Mutations in an antibody Fv against a DUF4258 domain-containing protein

The target, a DUF4258 domain-containing protein from Actinomycetes: MVMDSYLFVEKTYENLATSGIPPLAVTDVLYSTPTVRRHFGSSLQVAGQDRDGAWLAVALVEDDDDDTYTVTGARHLDDDEIDAITRIIEKEER

The starting Fv, numbered sequentially along each chain: VH: QVQLVQSGAEVKKPGSSVKVSCKASGYTFTNYYINWVRQAPGQGLEWMGRVNPFKDITDYAEKFKKRVTITADKSTSTAYMELSSLRSEDTAVYYCARTSPGGYALAYWGQGTLVTVSS VL: EIVLTQSPDFQSVTPKEKVTITCSANSAVSLRYWYQQKPDQSPKLWVHGTSNLASGVPSRFSGSGSGTDFTLTINSLEAEDAATYYCHHFDGGVRTFGGGTKVEIK

None of these binders was made or tested, and all structures and binding effects are predictions.

1. Heavy-chain Tyr32Phe and Gly102Leu changed two CDRs. Tyr32 had hydrogen-bonded to target Asp79 and rested against Ile82, while the Gly102 backbone bonded to target His76. Predicted binding was greatly diminished. The mutant had no reliable pose, so neither the missing hydroxyl nor the added leucine could be singled out.

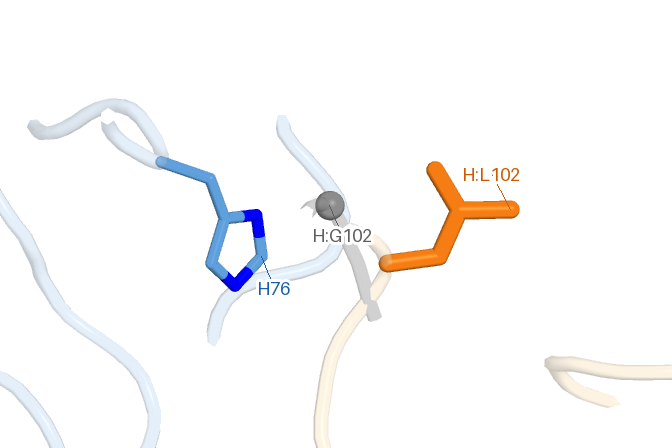
Heavy-chain Gly102Leu near target His76, laid onto the earlier pose, with old side chains gray, new ones orange and target residues blue. Each close-up shows one of several predicted models, with close polar atoms joined by dashes; the text goes by what most predictions agree on, which may be fewer bonds.

2. Light-chain Asp91Val and Gly93His altered CDR-L3. Asp91 had no stable target contact, and the Gly93 backbone bonded to target Asp52. Modelled binding deteriorated sharply versus the running best, still the starting design. No dependable pose emerged, though the loop may have needed glycine's flexibility to reach Asp52.

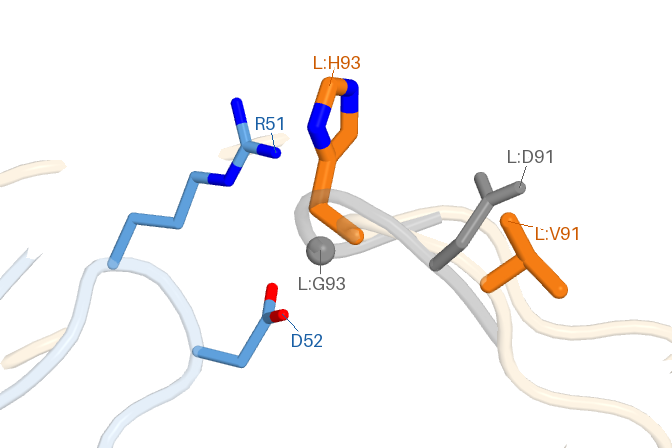
Light-chain Gly93His and Asp91Val beside target Arg51 and Asp52.

3. Heavy-chain Tyr104Asn was paired with light-chain Leu31Val. Tyr104, in CDR-H3, had lain against target Pro22, Asp50, Asp52 and Ala54 and hydrogen-bonded to Asp50; Leu31 only grazed target Pro22. Binding was expected to be weaker than the running best's. The pose was uncertain, but asparagine probably could not cover the surface that the ring had.

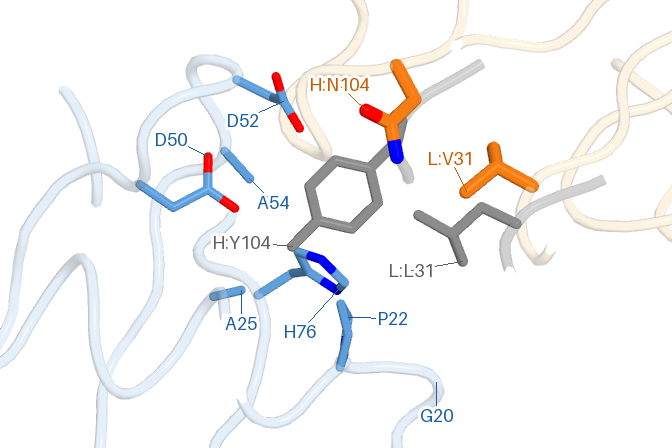
Heavy-chain Tyr104Asn and light-chain Leu31Val, with target residues including Pro22, Asp50, Asp52 and Ala54.

4. Heavy-chain Phe54Ile came with heavy-chain Gly102Ser. Phe54, in CDR-H2, had nestled among target Pro34, Trp55, Thr86, Ile89 and Glu90, and Gly102 made its backbone bond to target His76. This mutant was a weaker predicted hit than the running best and could not be placed with confidence. Branched isoleucine may have fitted the largely nonpolar patch less well than a flat ring, although the serine could also have contributed.

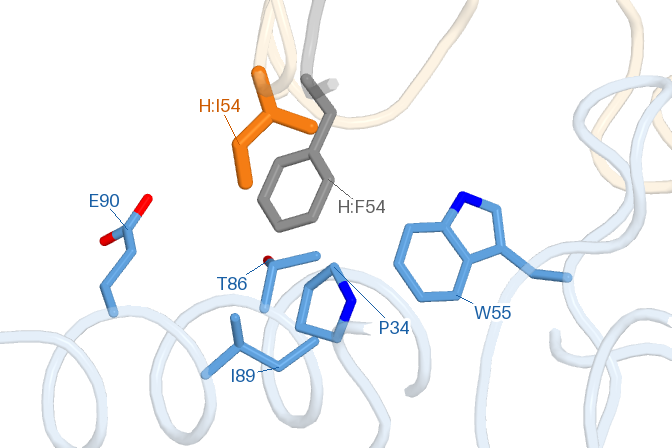
Heavy-chain Phe54Ile among target Pro34, Trp55, Thr86, Ile89 and Glu90.

5. Heavy-chain Tyr33Val and Gly102Lys were combined with light-chain Ser30Tyr. Tyr33 had leaned on target Asp52 and Gly53, Gly102 bonded to target His76, and Ser30 had no lasting contact. The mutant was predicted to perform far better and became the running best. Heavy-chain Val33 still touched target Asp52, and Lys102 lay along target His76 and Asp78. Light-chain Tyr30 covered target Ile21 and Pro22 and bonded to the backbones of Ala17 and Ile21. Light-chain Arg95 also gained a salt bridge to target Asp52, perhaps because the smaller valine made room around that acid.

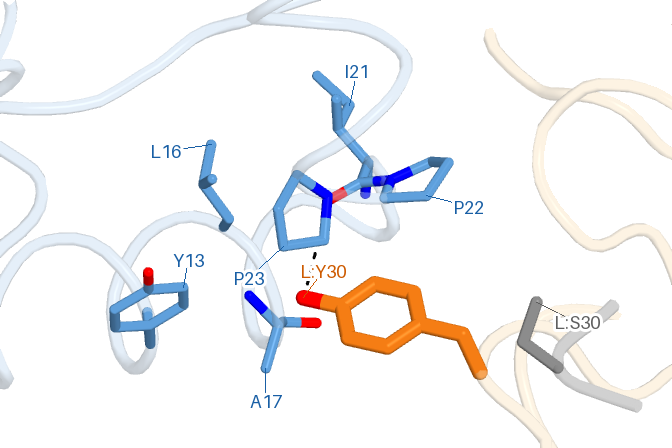
Light-chain Ser30Tyr beside target Ala17, Ile21 and Pro22.

6. Heavy-chain Ser100Asp accompanied two reversions, heavy-chain Lys102Gly and light-chain Tyr30Ser. Ser100 had no regular contact, Lys102 touched target His76 and Asp78, and Tyr30 held the target's Ala17 to Pro22 stretch. Predicted binding was essentially unchanged, and the running best stayed. Neither Asp100 nor Ser30 engaged the target, and Gly102 only brushed His76. This suggested that heavy-chain Val33 carried much of the earlier gain, unless Asp100 compensated indirectly.

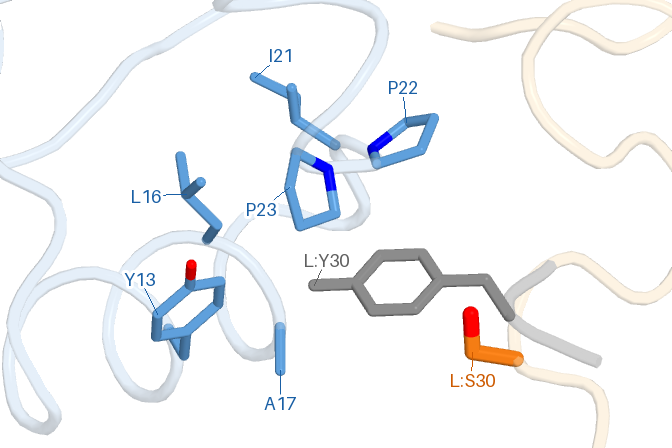
Light-chain Tyr30Ser near target Ala17, Ile21 and Pro22.

7. Heavy-chain Lys102Gly was next paired with light-chain Gly92Asp. Lys102 had rested on target His76 and Asp78, while Gly92 skimmed target Asp28, Arg51 and Asp52. Modelled binding was preserved, and neither mutation was kept. Gly102 regained its backbone bond to target His76, and Asp92 formed a salt bridge with target Arg51. Either both changes mattered little or their effects cancelled.

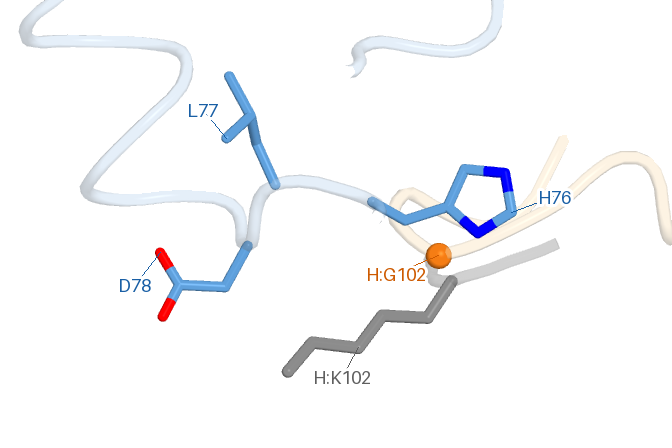
Heavy-chain Lys102Gly beside target His76, Leu77 and Asp78.

8. Heavy-chain Asn31Ala, Phe54Ser and Lys55Tyr were made together. Asn31 had bonded to target Asp83 and, through a backbone bond, Trp55, besides touching Ile82. Phe54 sat against target Trp55, Thr86, Ile89 and Glu90, and Lys55 against target Gln49. Computed binding deteriorated greatly versus the running best, leaving no trustworthy pose. Removing both an amide and a ring plausibly loosened the hold on the target's Asp83 to Glu90 helix.

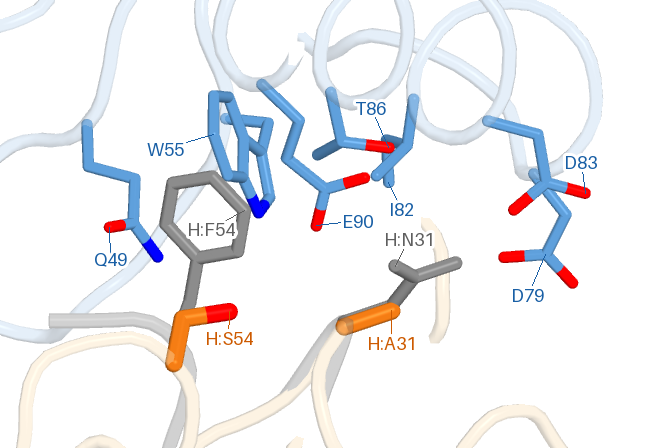
Heavy-chain Asn31Ala and Phe54Ser laid onto the earlier pose, near target Trp55, Ile82, Asp83 and Thr86.

9. Heavy-chain Asn35Met and Lys55Pro replaced a residue that just reached target Asp52 and one that lay on target Gln49. Binding was expected to be far weaker than the running best's. With no reliable pose, contacts offered no explanation. Proline may have distorted CDR-H2 next to heavy-chain Phe54, or methionine may have crowded the site for target Asp52.

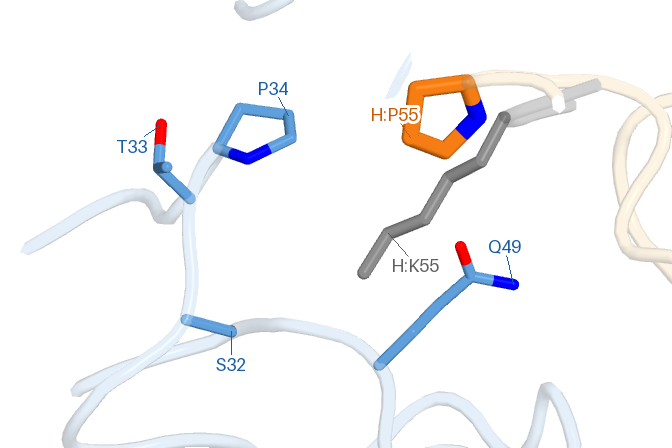
Heavy-chain Lys55Pro near target Ser32, Thr33, Pro34 and Gln49.

10. Heavy-chain Lys102Ala and Gly103Thr joined light-chain Tyr30Ser. Lys102 had contacted target His76 and Asp78, Gly103 grazed His76, and Tyr30 engaged target Ala17, Ile21 and Pro22. The mutant was a weaker predicted hit than the running best. Ala102 scarcely reached the target, and Thr103 and Ser30 made no steady contact. Heavy-chain Asn31 lost its bond to target Asp83, and heavy-chain Arg50 came near the like-charged target Arg51. Since Ser30 had been tolerated in mutant 6, the CDR-H3 changes were the likelier cause.

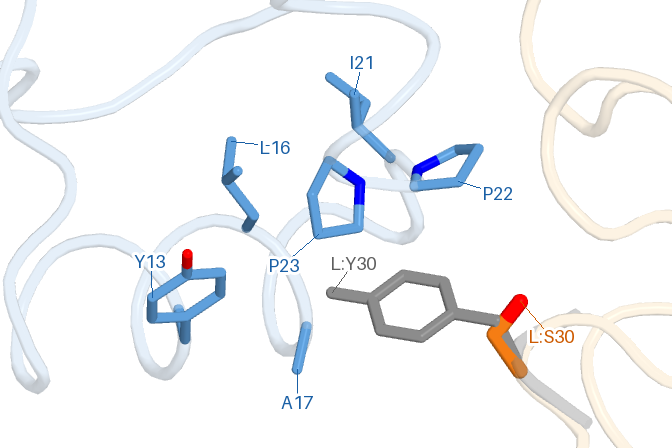
Light-chain Tyr30Ser alongside target Ala17, Ile21, Pro22 and Pro23.

11. Heavy-chain Val33Asn and Lys102Pro came with light-chain Leu31Ser. Val33 had touched target Asp52, Lys102 target His76 and Asp78, and Leu31 target Pro22. In the prediction, this mutant performed worse than the running best. Asn33 bonded to the backbones of target Arg51 and Asp52, and Ser31 to that of target Gly20, but Pro102 hardly met His76 and light-chain Tyr30 lost its bonds to the target backbone. The new hydrogen bonds may not have repaid the cost of shedding water, or proline may have strained CDR-H3.

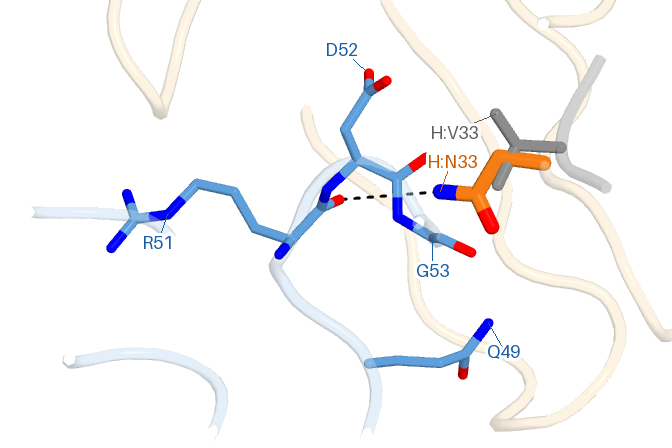
Heavy-chain Val33Asn beside target Gln49, Arg51, Asp52 and Gly53.

12. Heavy-chain Tyr32Ser and Arg50Lys changed two polar contacts. Tyr32 had bonded to target Asp79, while Arg50 bonded to the backbone of target Arg51 and formed a salt bridge with Asp52. Predicted binding was about unchanged, and the running best stood. Ser32 lost contact, but heavy-chain Arg98 paired with target Asp79, possibly compensating. Lys50 kept the bridge to target Asp52, suggesting that either positive side chain could serve.

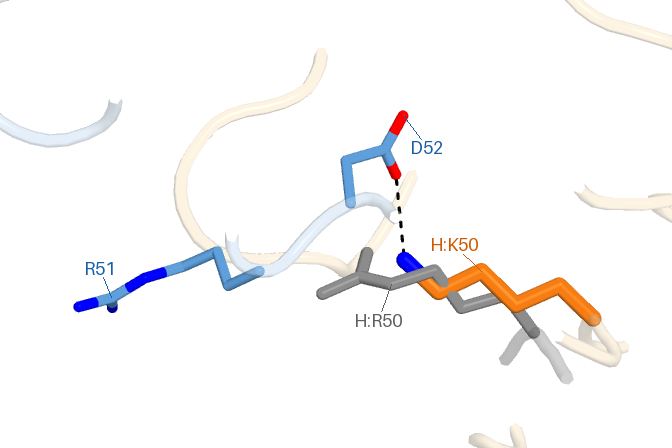
Heavy-chain Arg50Lys beside target Arg51 and Asp52.

13. Light-chain Phe90Asn and Gly92Asp both lay in CDR-L3. Phe90 had pressed on target Asp52, and Gly92 lightly touched target Asp28, Arg51 and Asp52. Predicted binding was enhanced, and this became the running best. Asn90 hydrogen-bonded to target Asp52, while Asp92 bridged to target Arg51 and touched Leu24. An amide probably suited the carboxylate better than a nonpolar ring did. Asp92 had brought no net gain in mutant 7, but its different partner there left the credit unsettled.

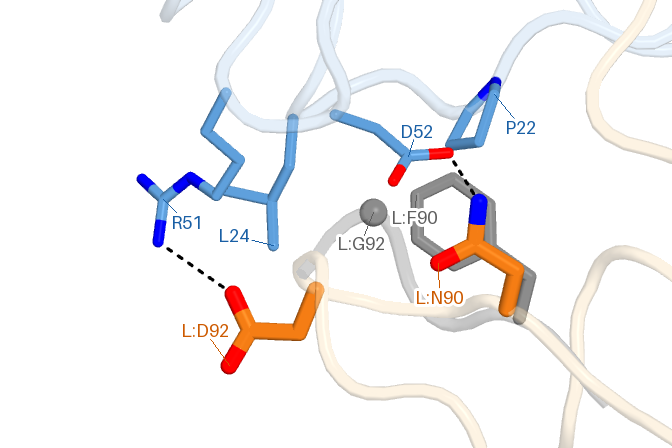
Light-chain Gly92Asp and Phe90Asn with target Pro22, Leu24, Arg51 and Asp52.

14. Heavy-chain Pro101Ser and Gly103Pro were combined with light-chain Leu31Glu. Pro101 and Gly103 had only brushed target Leu77 and His76, respectively, and Leu31 rested on target Pro22. Modelled binding improved, making this the running best. Ser101 lay against target Asp78 and bonded to both the backbone and side chain of Asp79. Pro103 had no steady contact, and Glu31 stayed on target Pro22. Serine's bonds at the start of the target helix probably helped, and Pro103 may have stiffened the loop. The gain came although heavy-chain Lys102 neared the like-charged target Arg75 and heavy-chain Tyr104 lost its bond to target Asp50.

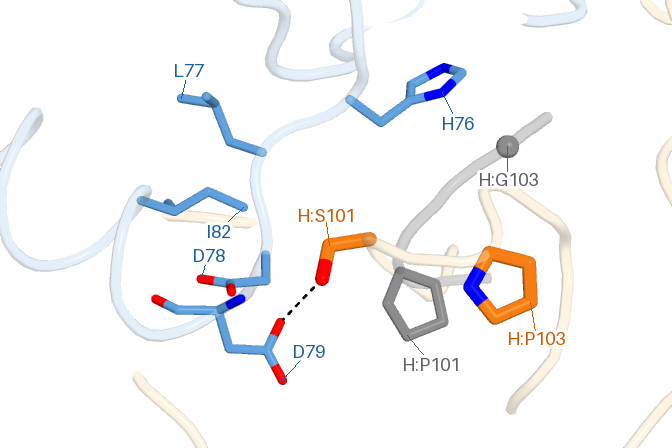
Heavy-chain Pro101Ser and Gly103Pro along target His76, Leu77, Asp78 and Asp79.

15. Heavy-chain Asp59Arg was paired with light-chain Tyr30Glu. Asp59 had just reached target Arg51, and Tyr30 now lay on target Pro22 and Pro23. Binding was expected to be weaker than the running best's. Arg59 remained at the edge of target Arg51, Glu30 only skimmed the prolines, and heavy-chain Ser101 lost its bond to the backbone of target Asp79. Charge repulsion from Arg51 or a charged group beside the prolines could have been responsible.

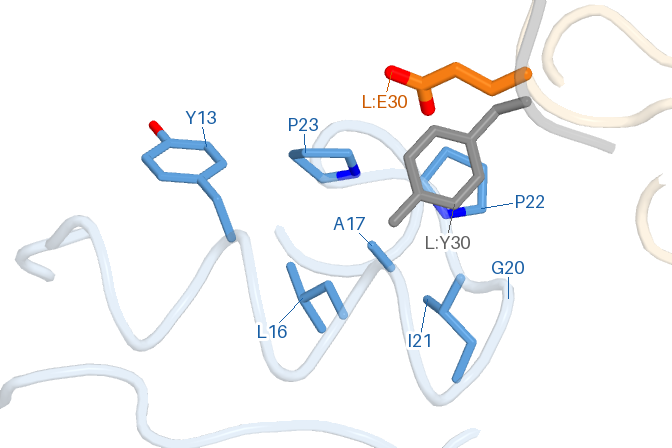
Light-chain Tyr30Glu near target Ile21, Pro22 and Pro23.

16. Heavy-chain Asn31Arg came with light-chain Asn90Tyr. Asn31 had bonded to target Trp55 and Asp83 and touched Ile82 and Thr86; Asn90 bonded to target Asp52. The mutant was a far weaker predicted hit than the running best. Arg31 kept the Trp55 bond, bonded to target Thr86 and bridged to Asp83 and Glu90. Tyr90 merely leaned on target Asp52, and CDR-H3 lost contacts with target Asp78 and Asp79. The added salt bridges may have been too exposed to offset those losses, but the contacts did not clearly explain so large a drop.

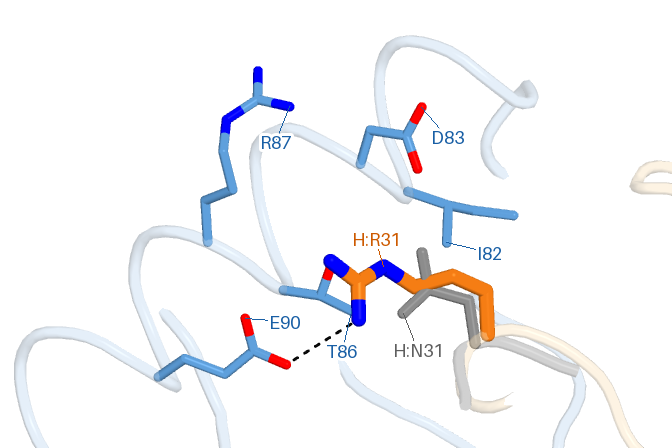
Heavy-chain Asn31Arg beside target Ile82, Asp83, Thr86, Arg87 and Glu90.

17. Heavy-chain Thr28Gln, Asn52Ser and Phe54His were introduced together. Thr28 had grazed target Asp83, Asn52 bonded to target Gln49, and Phe54 sat among target Pro34, Trp55, Thr86 and Ile89. The mutant was predicted to perform far worse than the running best. Gln28 stayed marginal, Ser52 lost contact, and His54 only brushed target Ile89 and Glu93. Heavy-chain Lys55 also left target Gln49. A shorter side chain and a more polar ring seemed to have released CDR-H2 from the target.

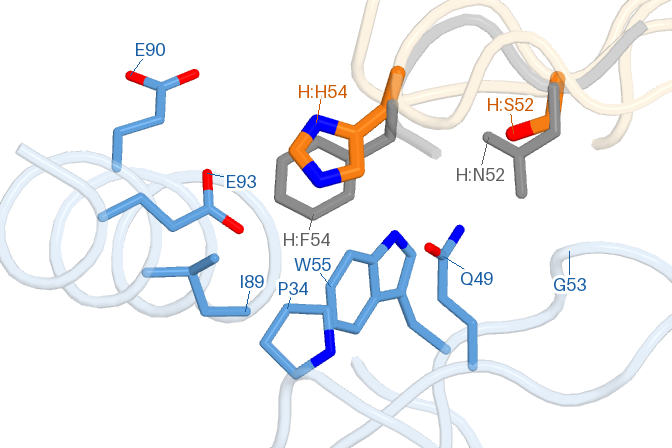
Heavy-chain Phe54His and Asn52Ser with target residues including Pro34, Gln49, Trp55 and Ile89.

18. Heavy-chain Phe54Tyr and Ser101Ala joined light-chain Arg95Gln. Phe54 had occupied the patch around target Trp55 and Ile89, Ser101 bonded to target Asp79, and Arg95 bridged to target Asp52. The mutant showed reduced predicted binding and was not kept. Tyr54 retained target Pro34, Trp55 and Thr86 but lost Ile89. Ala101 touched target Asp78 without bonding to Asp79, and Gln95 lost contact. Each mutation removed an interaction, so any of them could have contributed.

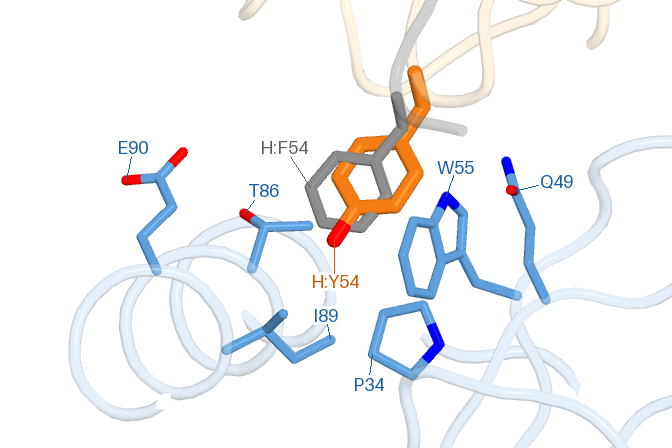
Heavy-chain Phe54Tyr among target Pro34, Trp55, Thr86 and Ile89.

The best design overall was mutant 14, with a confidently modelled interface and far better predicted binding than the start. It carried heavy-chain Tyr33Val, Pro101Ser, Gly102Lys and Gly103Pro, and light-chain Ser30Tyr, Leu31Glu, Phe90Asn and Gly92Asp.

Its sequence: VH: QVQLVQSGAEVKKPGSSVKVSCKASGYTFTNYVINWVRQAPGQGLEWMGRVNPFKDITDYAEKFKKRVTITADKSTSTAYMELSSLRSEDTAVYYCARTSSKPYALAYWGQGTLVTVSS VL: EIVLTQSPDFQSVTPKEKVTITCSANSAVYERYWYQQKPDQSPKLWVHGTSNLASGVPSRFSGSGSGTDFTLTINSLEAEDAATYYCHHNDDGVRTFGGGTKVEIK

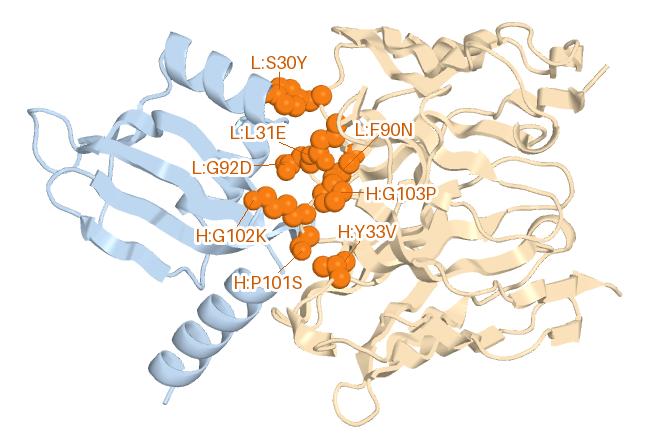
The whole final complex, with the target pale blue, the binder pale orange and side chains that differ from the start shown as orange spheres.

The predictions favored surrounding the target's Arg51 and Asp52 loop with complementary polar groups. Target Asp52 took positive charges from heavy-chain position 50 (arginine or lysine) and light-chain Arg95, and hydrogen bonds from light-chain Asn90 and heavy-chain Tyr104. Target Arg51 paired with light-chain Asp92, and the small, nonpolar heavy-chain Val33 fitted alongside the loop.

They also favored heavy-chain Phe54 on target Pro34, Trp55, Thr86 and Ile89, where every mutant that replaced it fared worse. Compact polar side chains suited heavy-chain positions 31, 52 and 101: asparagine for target Asp83, asparagine for target Gln49 and serine for target Asp79. Heavy-chain Tyr32 and Lys102 and light-chain Tyr30 made contacts but were replaceable in some combinations.

Changes to avoid, according to the predictions, included shrinking heavy-chain Tyr104, returning a ring to light-chain position 90, replacing light-chain Gly93, and putting proline at heavy-chain position 55 or 102. Extra salt bridges or hydrogen bonds did not guarantee a predicted gain. Because every mutant combined several mutations, each of these preferences remained an inference.